The target is a DUF309 domain-containing protein from Bacillales. Its site is largely helical, a mixture of aromatic, aliphatic and charged side chains, and its partner here is a 63-residue minibinder of three helices.

Target sequence: MKQYPEAYLAYLLYFHAERDYFECHEVMEEFWKEHPGDERSKTYVALIQIAVGMYHIRRGNRSGAAKMLQSAAGNMDAAHLASLGLDADKLKQILSQTLTQIEHQDYVYADINLPISDMALNAWCAAECERKGLMWQGASRLLDEELTHKHTRRDRSEVISERARQQQIRKEKGGAK

Starting binder: SRRWRRLERLARRLVERGVTEEEFEEGMRKVLEADDDDDEDPEDVLFILAFMFRVRRRERAQQ

The binder's third helix runs from target Arg59, past Phe22, His56 and Met68, to Trp32 and Pro36. Its first helix and a loop meet the target around Ser63 and Lys67. Every verdict on binding here, like every structure, comes from computation rather than experiment. Each mutant carries two edits to the binder and is compared with the baseline, the best design so far.

## Mutant 1: Trp4 and Ile48

Threonine goes in place of Trp4, which hydrogen-bonds to target Ser63 and rests against Gly64 and Lys67, and leucine in place of Ile48, which touches target His56, Gly64 and Met68. Swap these in and the binder ends up weaker in prediction. Leucine keeps the same partners, whereas threonine only grazes Lys67, so losing the large indole ring is the likelier cause. The starting design remains the baseline.

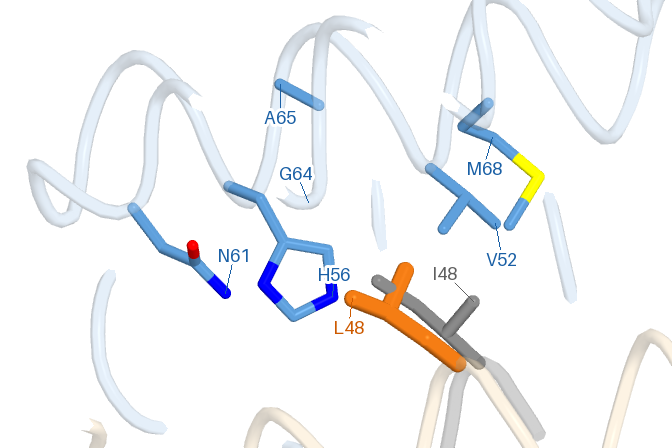
Leucine (new, orange) in place of Ile48 (old, gray), with target residues including His56, Gly64 and Met68 in blue. In every panel, a dashed line is a polar contact in that particular model; the description keeps to bonds found in a majority of the models.

## Mutant 2: Glu8 and Arg58

Aspartate goes in place of Glu8, salt-bridged to target Lys67, and phenylalanine in place of Arg58, which lies against target Trp32 and Pro36. Given these edits, the model would expect improved binding, and both enter the baseline.

Asp8 makes no lasting contact, while Phe58 meets target Trp32, Lys33 and Pro36. Binder Phe51, Arg54 and Glu59 gain contacts with target Met68, His25 and Lys42, respectively, and binder Gln62 loses its hydrogen bond to the Pro36 backbone. An aromatic ring plausibly suits the nonpolar faces of tryptophan and proline, though neither edit is tested alone.

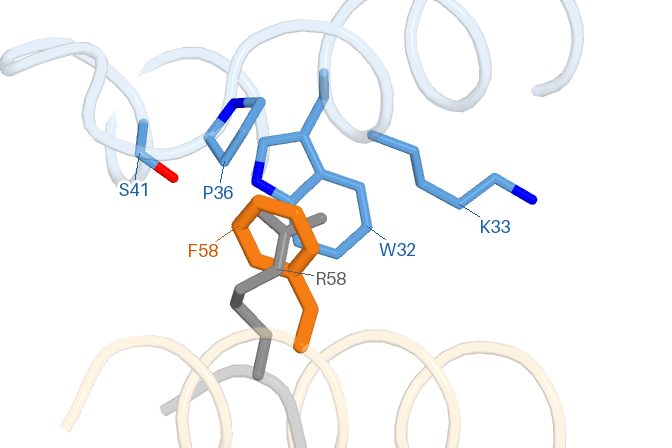
Phenylalanine in place of Arg58, with target Trp32, Lys33 and Pro36.

## Mutant 3: Asp44 and Glu59

Leucine goes in place of Asp44, and arginine in place of Glu59. Asp44 touches target His56 and Asn61, salt-bridges to Arg59 and hydrogen-bonds to His151; Glu59 pairs with target Lys42. The change seems to hurt predicted binding badly. The binder can no longer be placed reliably, so its contacts are unknown, but removing two acids that face positive charges is a plausible cause.

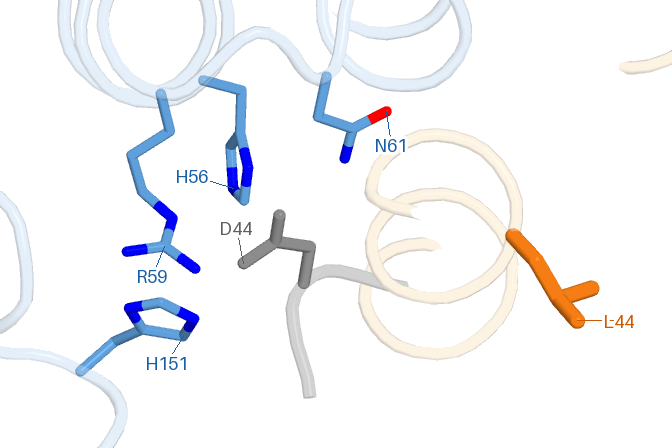
Leucine in place of Asp44, overlaid on the earlier pose, with target His56, Arg59 and His151.

## Mutant 4: Arg17 and Val55

This mutant has alanine in place of Arg17, which has no regular target partner, and isoleucine in place of Val55, which touches target Trp32 and Val45. Swap them in and the modelled binder ends up weaker. Isoleucine keeps both partners, but binder Glu59 and Gln62 lose their links to target Lys42 and Gly37. The extra carbon may nudge the end of the helix.

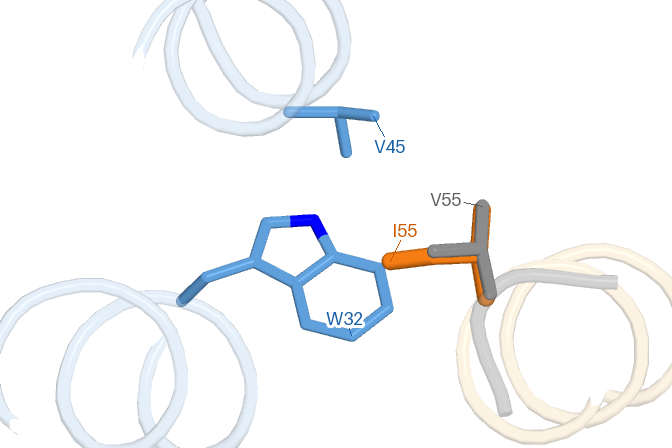
Isoleucine in place of Val55, with target Trp32 and Val45.

## Mutant 5: Trp4 and Glu40

Serine goes in place of Trp4, and histidine in place of Glu40. Both old residues hydrogen-bond to target Ser63; Trp4 also leans on target Gly64, and Glu40 bonds to its backbone. Given this pair, the model would expect greatly diminished binding. No dependable pose emerges, perhaps because two supports for the same patch vanish together.

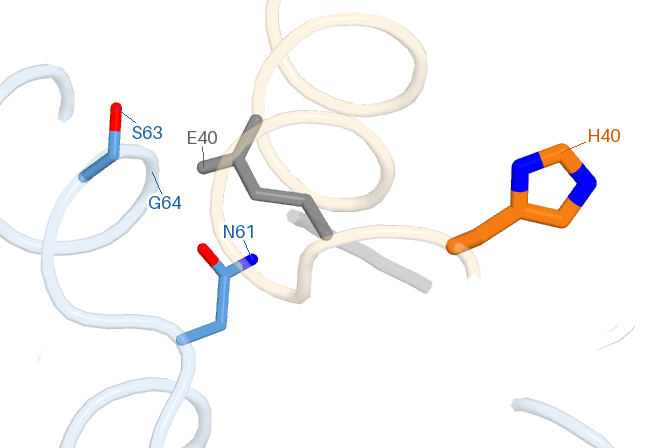
Histidine in place of Glu40, overlaid on the earlier pose, with target Asn61, Ser63 and Gly64.

## Mutant 6: Trp4 and Phe58

Glutamine goes in place of Trp4, the partner of target Ser63 and Gly64, and isoleucine in place of Phe58, which covers target Trp32, Lys33 and Pro36. The change seems to hurt severely in the model. The pose is too uncertain to interpret, although losing rings at both ends of the interface could be responsible.

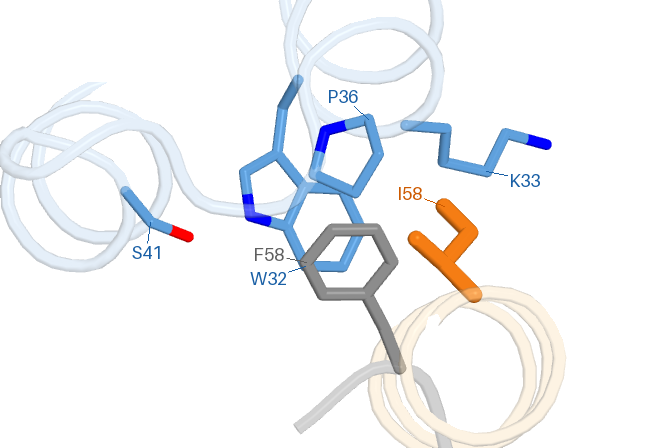
Isoleucine in place of Phe58, overlaid on the earlier pose, with target Trp32, Lys33 and Pro36.

## Mutant 7: Asp44 and Phe47

Histidine goes in place of Asp44, the link to target Arg59 and His151, and serine in place of Phe47, which nestles among target Phe22, His25, Val52, Tyr55, His56 and His151. Swap these in and predicted binding ends up weaker. The binder shifts: both new residues touch target Phe22, Ser47 hydrogen-bonds to target Glu26, and binder Trp4 and Glu40 lose their bonds to Ser63. Either the missing charge or the missing ring could explain this.

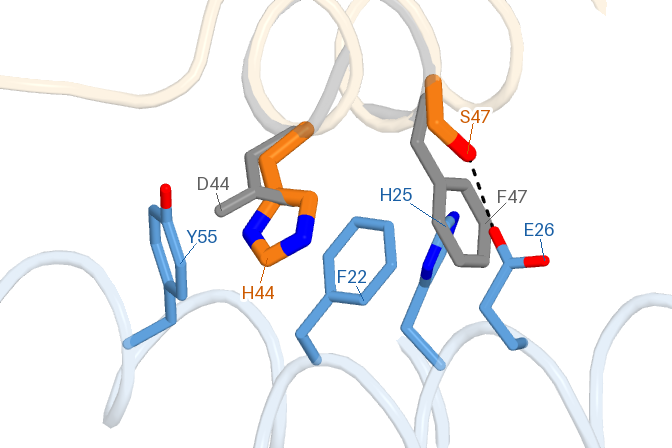
Serine and histidine in place of Phe47 and Asp44, with target Phe22 and Glu26 and the old binder overlaid on the new pose.

## Mutant 8: Glu40 and Phe51

Serine goes in place of Glu40, hydrogen-bonded to target Ser63 and Gly64, and histidine in place of Phe51, which contacts target Glu29, Ile48, Gln49 and Met68. Given these edits, the model would expect essentially unaltered binding, and the baseline stands. Serine merely brushes target Asn61, while histidine keeps the partners other than Glu29 and hydrogen-bonds to Gln49. Either the bonds of Glu40 are dispensable or histidine compensates.

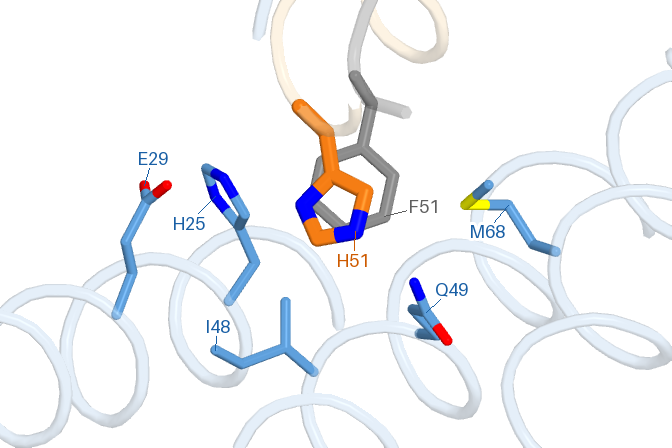
Histidine in place of Phe51, with target Ile48, Gln49 and Met68.

## Mutant 9: Glu21 and Arg56

This mutant has leucine in place of Glu21, in the second helix, and methionine in place of Arg56, in the third. Neither old residue consistently touches the target. The change seems to help predicted binding, and both edits join the baseline.

The new residues make no lasting target contact either. Binder Asp8 gains a salt bridge to target Lys67, while binder Glu59 loses its own to Lys42. These contacts do not readily explain the gain.

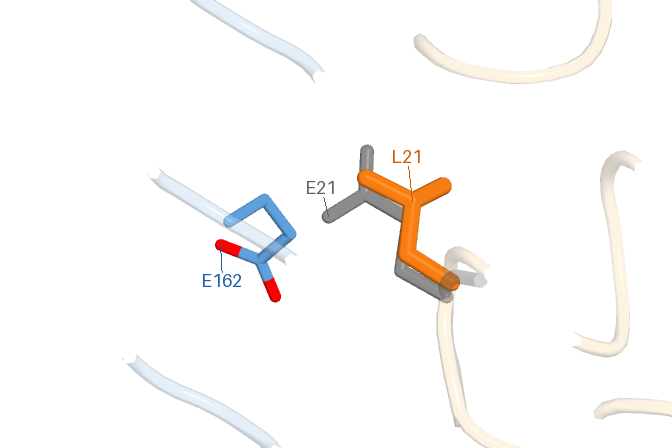
Leucine in place of Glu21, with target Glu162 and the old binder overlaid on the new pose.

## Mutant 10: Phe47 and Arg54

Asparagine goes in place of both Phe47, surrounded by target Phe22, Tyr55 and histidines, and Arg54, which hydrogen-bonds to target His25 and salt-bridges to Glu29. Swap in the asparagines and the binder ends up weaker in the model. In a shifted pose, Asn47 hydrogen-bonds to target His56 and Asn54 to Glu29, while binder Asp41 loses its bridge to target Arg59. Small amides probably replace ring packing and charge pairing poorly.

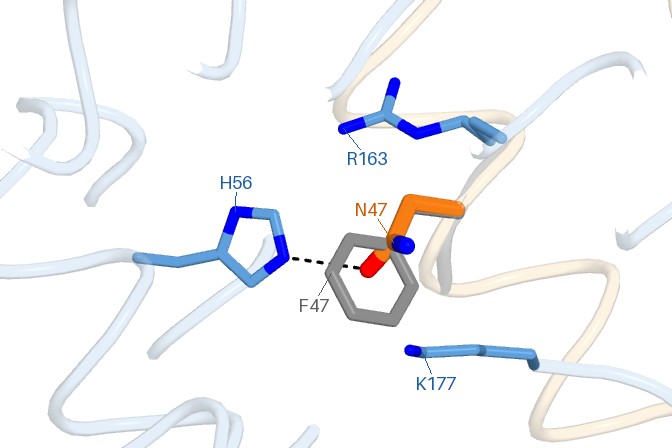
Asparagine in place of Phe47, with target His56, Arg163 and Lys177 and the old binder overlaid on the new pose.

## Mutant 11: Glu22 and Phe58

Aspartate goes in place of Glu22, which lacks a target partner, and leucine in place of Phe58, which rests on target Trp32, Lys33 and Pro36. Given these edits, the model would expect diminished binding. Asp22 stays unengaged, and leucine reaches only Trp32. Position 58 is the likelier source of the loss, though the reduced contact need not be the reason.

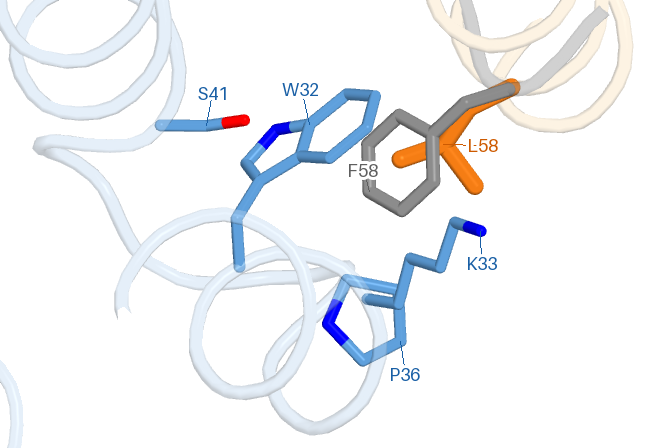
Leucine in place of Phe58, with target Trp32, Lys33 and Pro36.

## Mutant 12: Thr20 and Glu43

Glutamate goes in place of Thr20, a loop residue outside the interface, and glutamine in place of Glu43, which skims target His151 and Thr152. The change seems to do next to nothing to predicted binding and is not kept. Glutamine settles against Thr152, and the charge at this edge position appears unimportant.

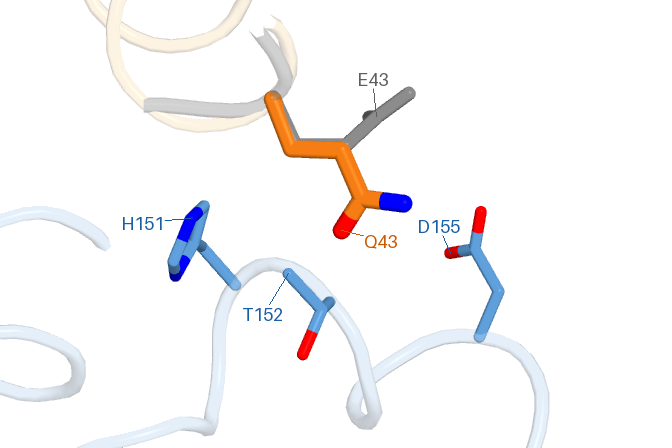
Glutamine in place of Glu43, with target His151, Thr152 and Asp155.

## Mutant 13: Asp44 and Arg57

Histidine goes in place of both Asp44, which engages target His56, Arg59, Asn61 and His151, and Arg57, which has no stable target contact. Swap in the histidines and predicted binding ends up far weaker. His44 lies against His56 and Arg59 without a salt bridge, the pose moves, and binder Asp41 loses its bridge too. A mostly neutral ring is probably a poor substitute for a carboxylate beside arginine.

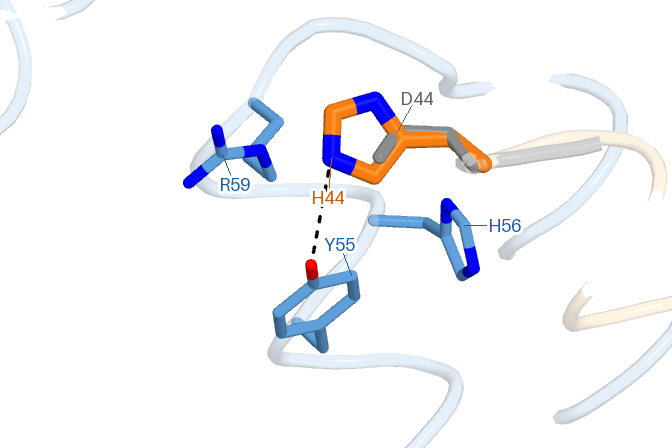
Histidine in place of Asp44, with target Tyr55, His56 and Arg59 and the old binder overlaid on the new pose.

## Mutant 14: Glu43 and Asp44

Serine goes in place of Glu43, in glancing contact with target His151 and Thr152, and tyrosine in place of Asp44, bonded to target Arg59 and His151. Given this pair, the model would expect sharply diminished binding. Serine remains peripheral, while tyrosine touches target His56, Arg59 and His151 and hydrogen-bonds to Arg59 and His149. Yet the binder shifts and the salt bridges to Arg59 disappear, suggesting that these new contacts cannot replace a compact negative charge.

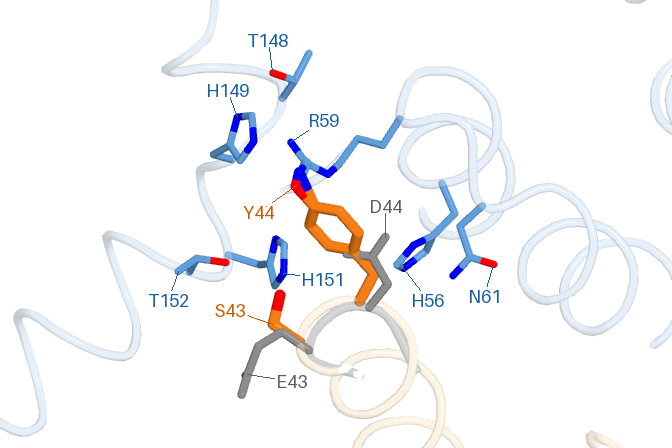
Tyrosine and serine in place of Asp44 and Glu43, with target Arg59, His149 and His151.

## Mutant 15: Phe51 and Phe58

Leucine goes in place of Phe51, which touches target Glu29, Ile48, Gln49 and Met68, and glutamine in place of Phe58, which touches target Trp32, Lys33 and Pro36. The change seems to make little difference in the model, and the baseline stays.

Leu51 meets target Ile48 and Val52, and Gln58 only Trp32. Leu58 has equally limited contact in mutant 11, so contacts alone do not explain the different outcomes. Glutamine may suit this spot better, or Leu51 may offset a loss.

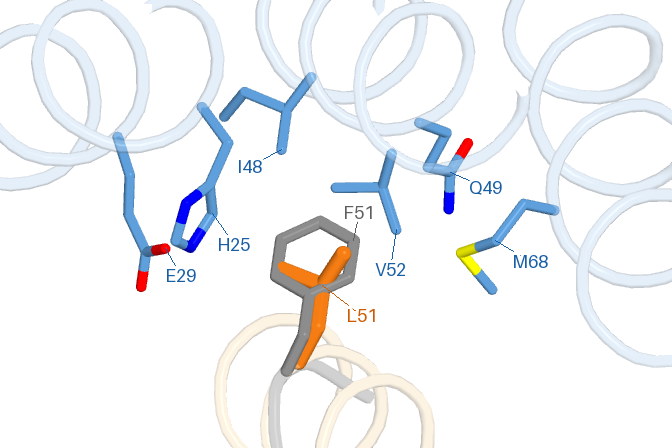
Leucine in place of Phe51, with target Ile48, Val52 and Met68.

## Mutant 16: Glu40 and Asp44

Glutamine goes in place of Glu40, which engages target Asn61, Ser63 and Gly64, and glutamate in place of Asp44, set among target His56, Arg59, Asn61 and His151. Swap these in and the modelled binder ends up much weaker. Gln40 loses the Gly64 bond, Glu44 keeps only the Arg59 bridge, and binder Asp41 loses its own. Charge alone appears insufficient at position 44, where an extra methylene may misplace the carboxylate, though Gln40 could contribute.

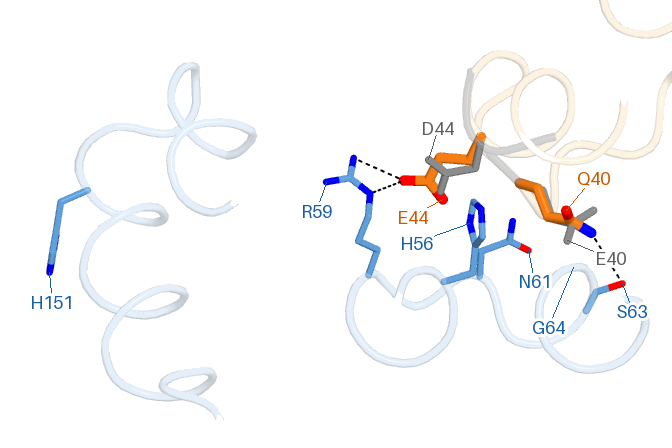
Glutamate and glutamine in place of Asp44 and Glu40, with target Arg59, Ser63 and His151.

## Mutant 17: Glu22 and Glu43

This mutant has aspartate in place of Glu22, outside the interface, and glutamine in place of Glu43, which grazes target His151 and Thr152. Given these edits, the model would expect roughly unaltered binding, and neither is kept. Asp22 finds no partner and Gln43 again rests on Thr152. Both edits appear tolerated, which points toward Leu58 as the cause in mutant 11.

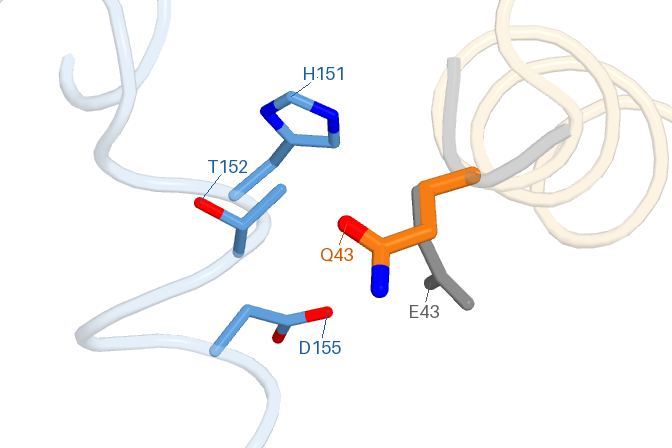
Glutamine in place of Glu43, with target His151, Thr152 and Asp155.

## Mutant 18: Glu25 and Glu40

Tryptophan goes in place of Glu25, which has no lasting target contact, and tyrosine in place of Glu40, the partner of target Asn61, Ser63 and Gly64. The change seems to hurt predicted binding greatly. The binder moves, and neither new ring holds on to the target. Since serine is tolerated at position 40 in mutant 8, bulk may matter more than lost hydrogen bonds, although Trp25 could also be responsible.

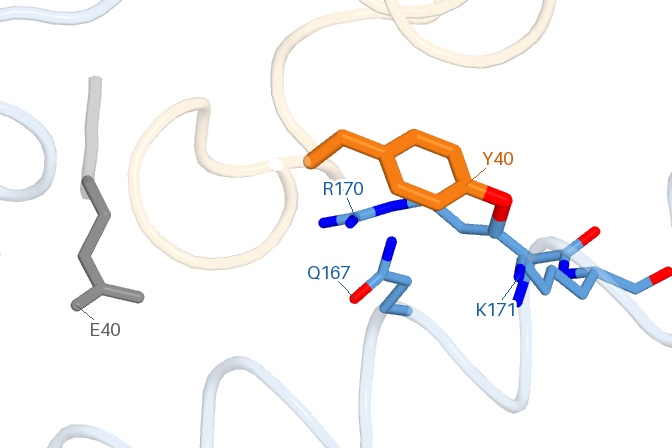
Tyrosine in place of Glu40, with target Gln167, Arg170 and Lys171 and the old binder overlaid on the new pose.

## Mutant 19: Glu23 and Phe58

Asparagine goes in place of Glu23, which has no regular target partner, and leucine in place of Phe58, which lies on target Trp32, Lys33 and Pro36. Swap these in and the binder ends up weaker in prediction. Asn23 stays unengaged, and leucine retains only Trp32. The same result with a different companion edit further implicates Leu58.

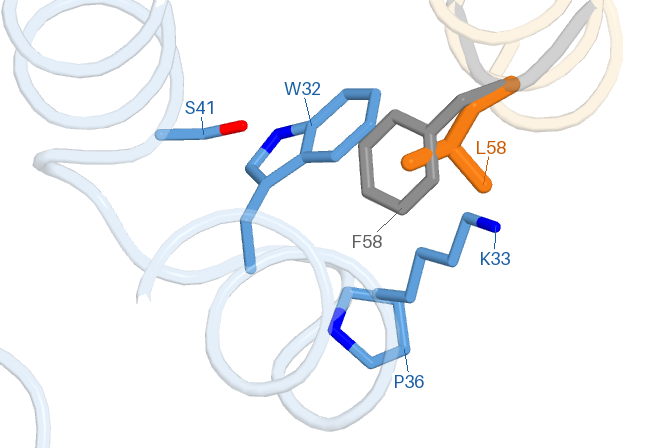
Leucine in place of Phe58, with target Trp32, Lys33 and Pro36.

## What the predictions favor

The best design is mutant 9, which carries Asp8, Leu21, Met56 and Phe58. It is predicted to bind far better than the start, with a confidently modelled interface.

Final binder: SRRWRRLDRLARRLVERGVTLEEFEEGMRKVLEADDDDDEDPEDVLFILAFMFRVMRFERAQQ

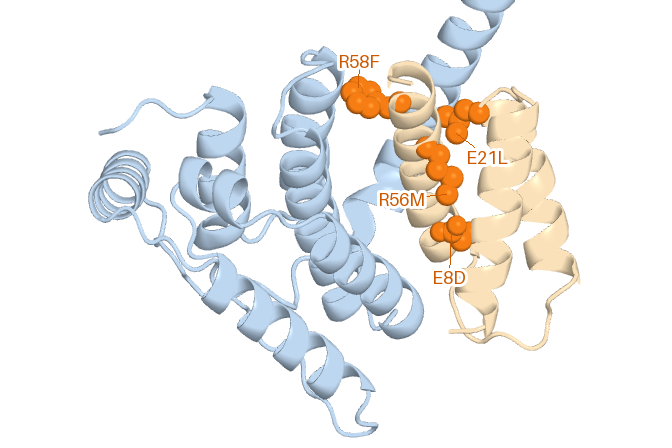
The final complex, with the target pale blue, the binder pale orange and side chains that differ from the start as orange spheres.

The predictions most consistently favor a short acid at binder position 44, joining Asp41 against target Arg59 and hydrogen-bonding to target His151. Every mutant that replaces it fares worse, even with glutamate, though each carries a second edit. Along the same binder helix, they favor Phe47 among the target's rings, Val55 against target Trp32 and Val45, and Phe58 against Trp32 and Pro36. Binder Arg54 pairs with target Glu29, and the nonpolar binder residues Ile48 and Met52 cover target Met68. At the other end, binder Trp4 and Glu40 hold target Ser63 and Gly64, and binder Asp8 pairs with target Lys67.

Position 51 accepts histidine or leucine in the pairs tried, and position 43 accepts glutamine. The predictions argue against shrinking Trp4, placing a ring at 40, lengthening or neutralizing Asp44, putting a small polar residue at 47, enlarging Val55, or using leucine or isoleucine at 58.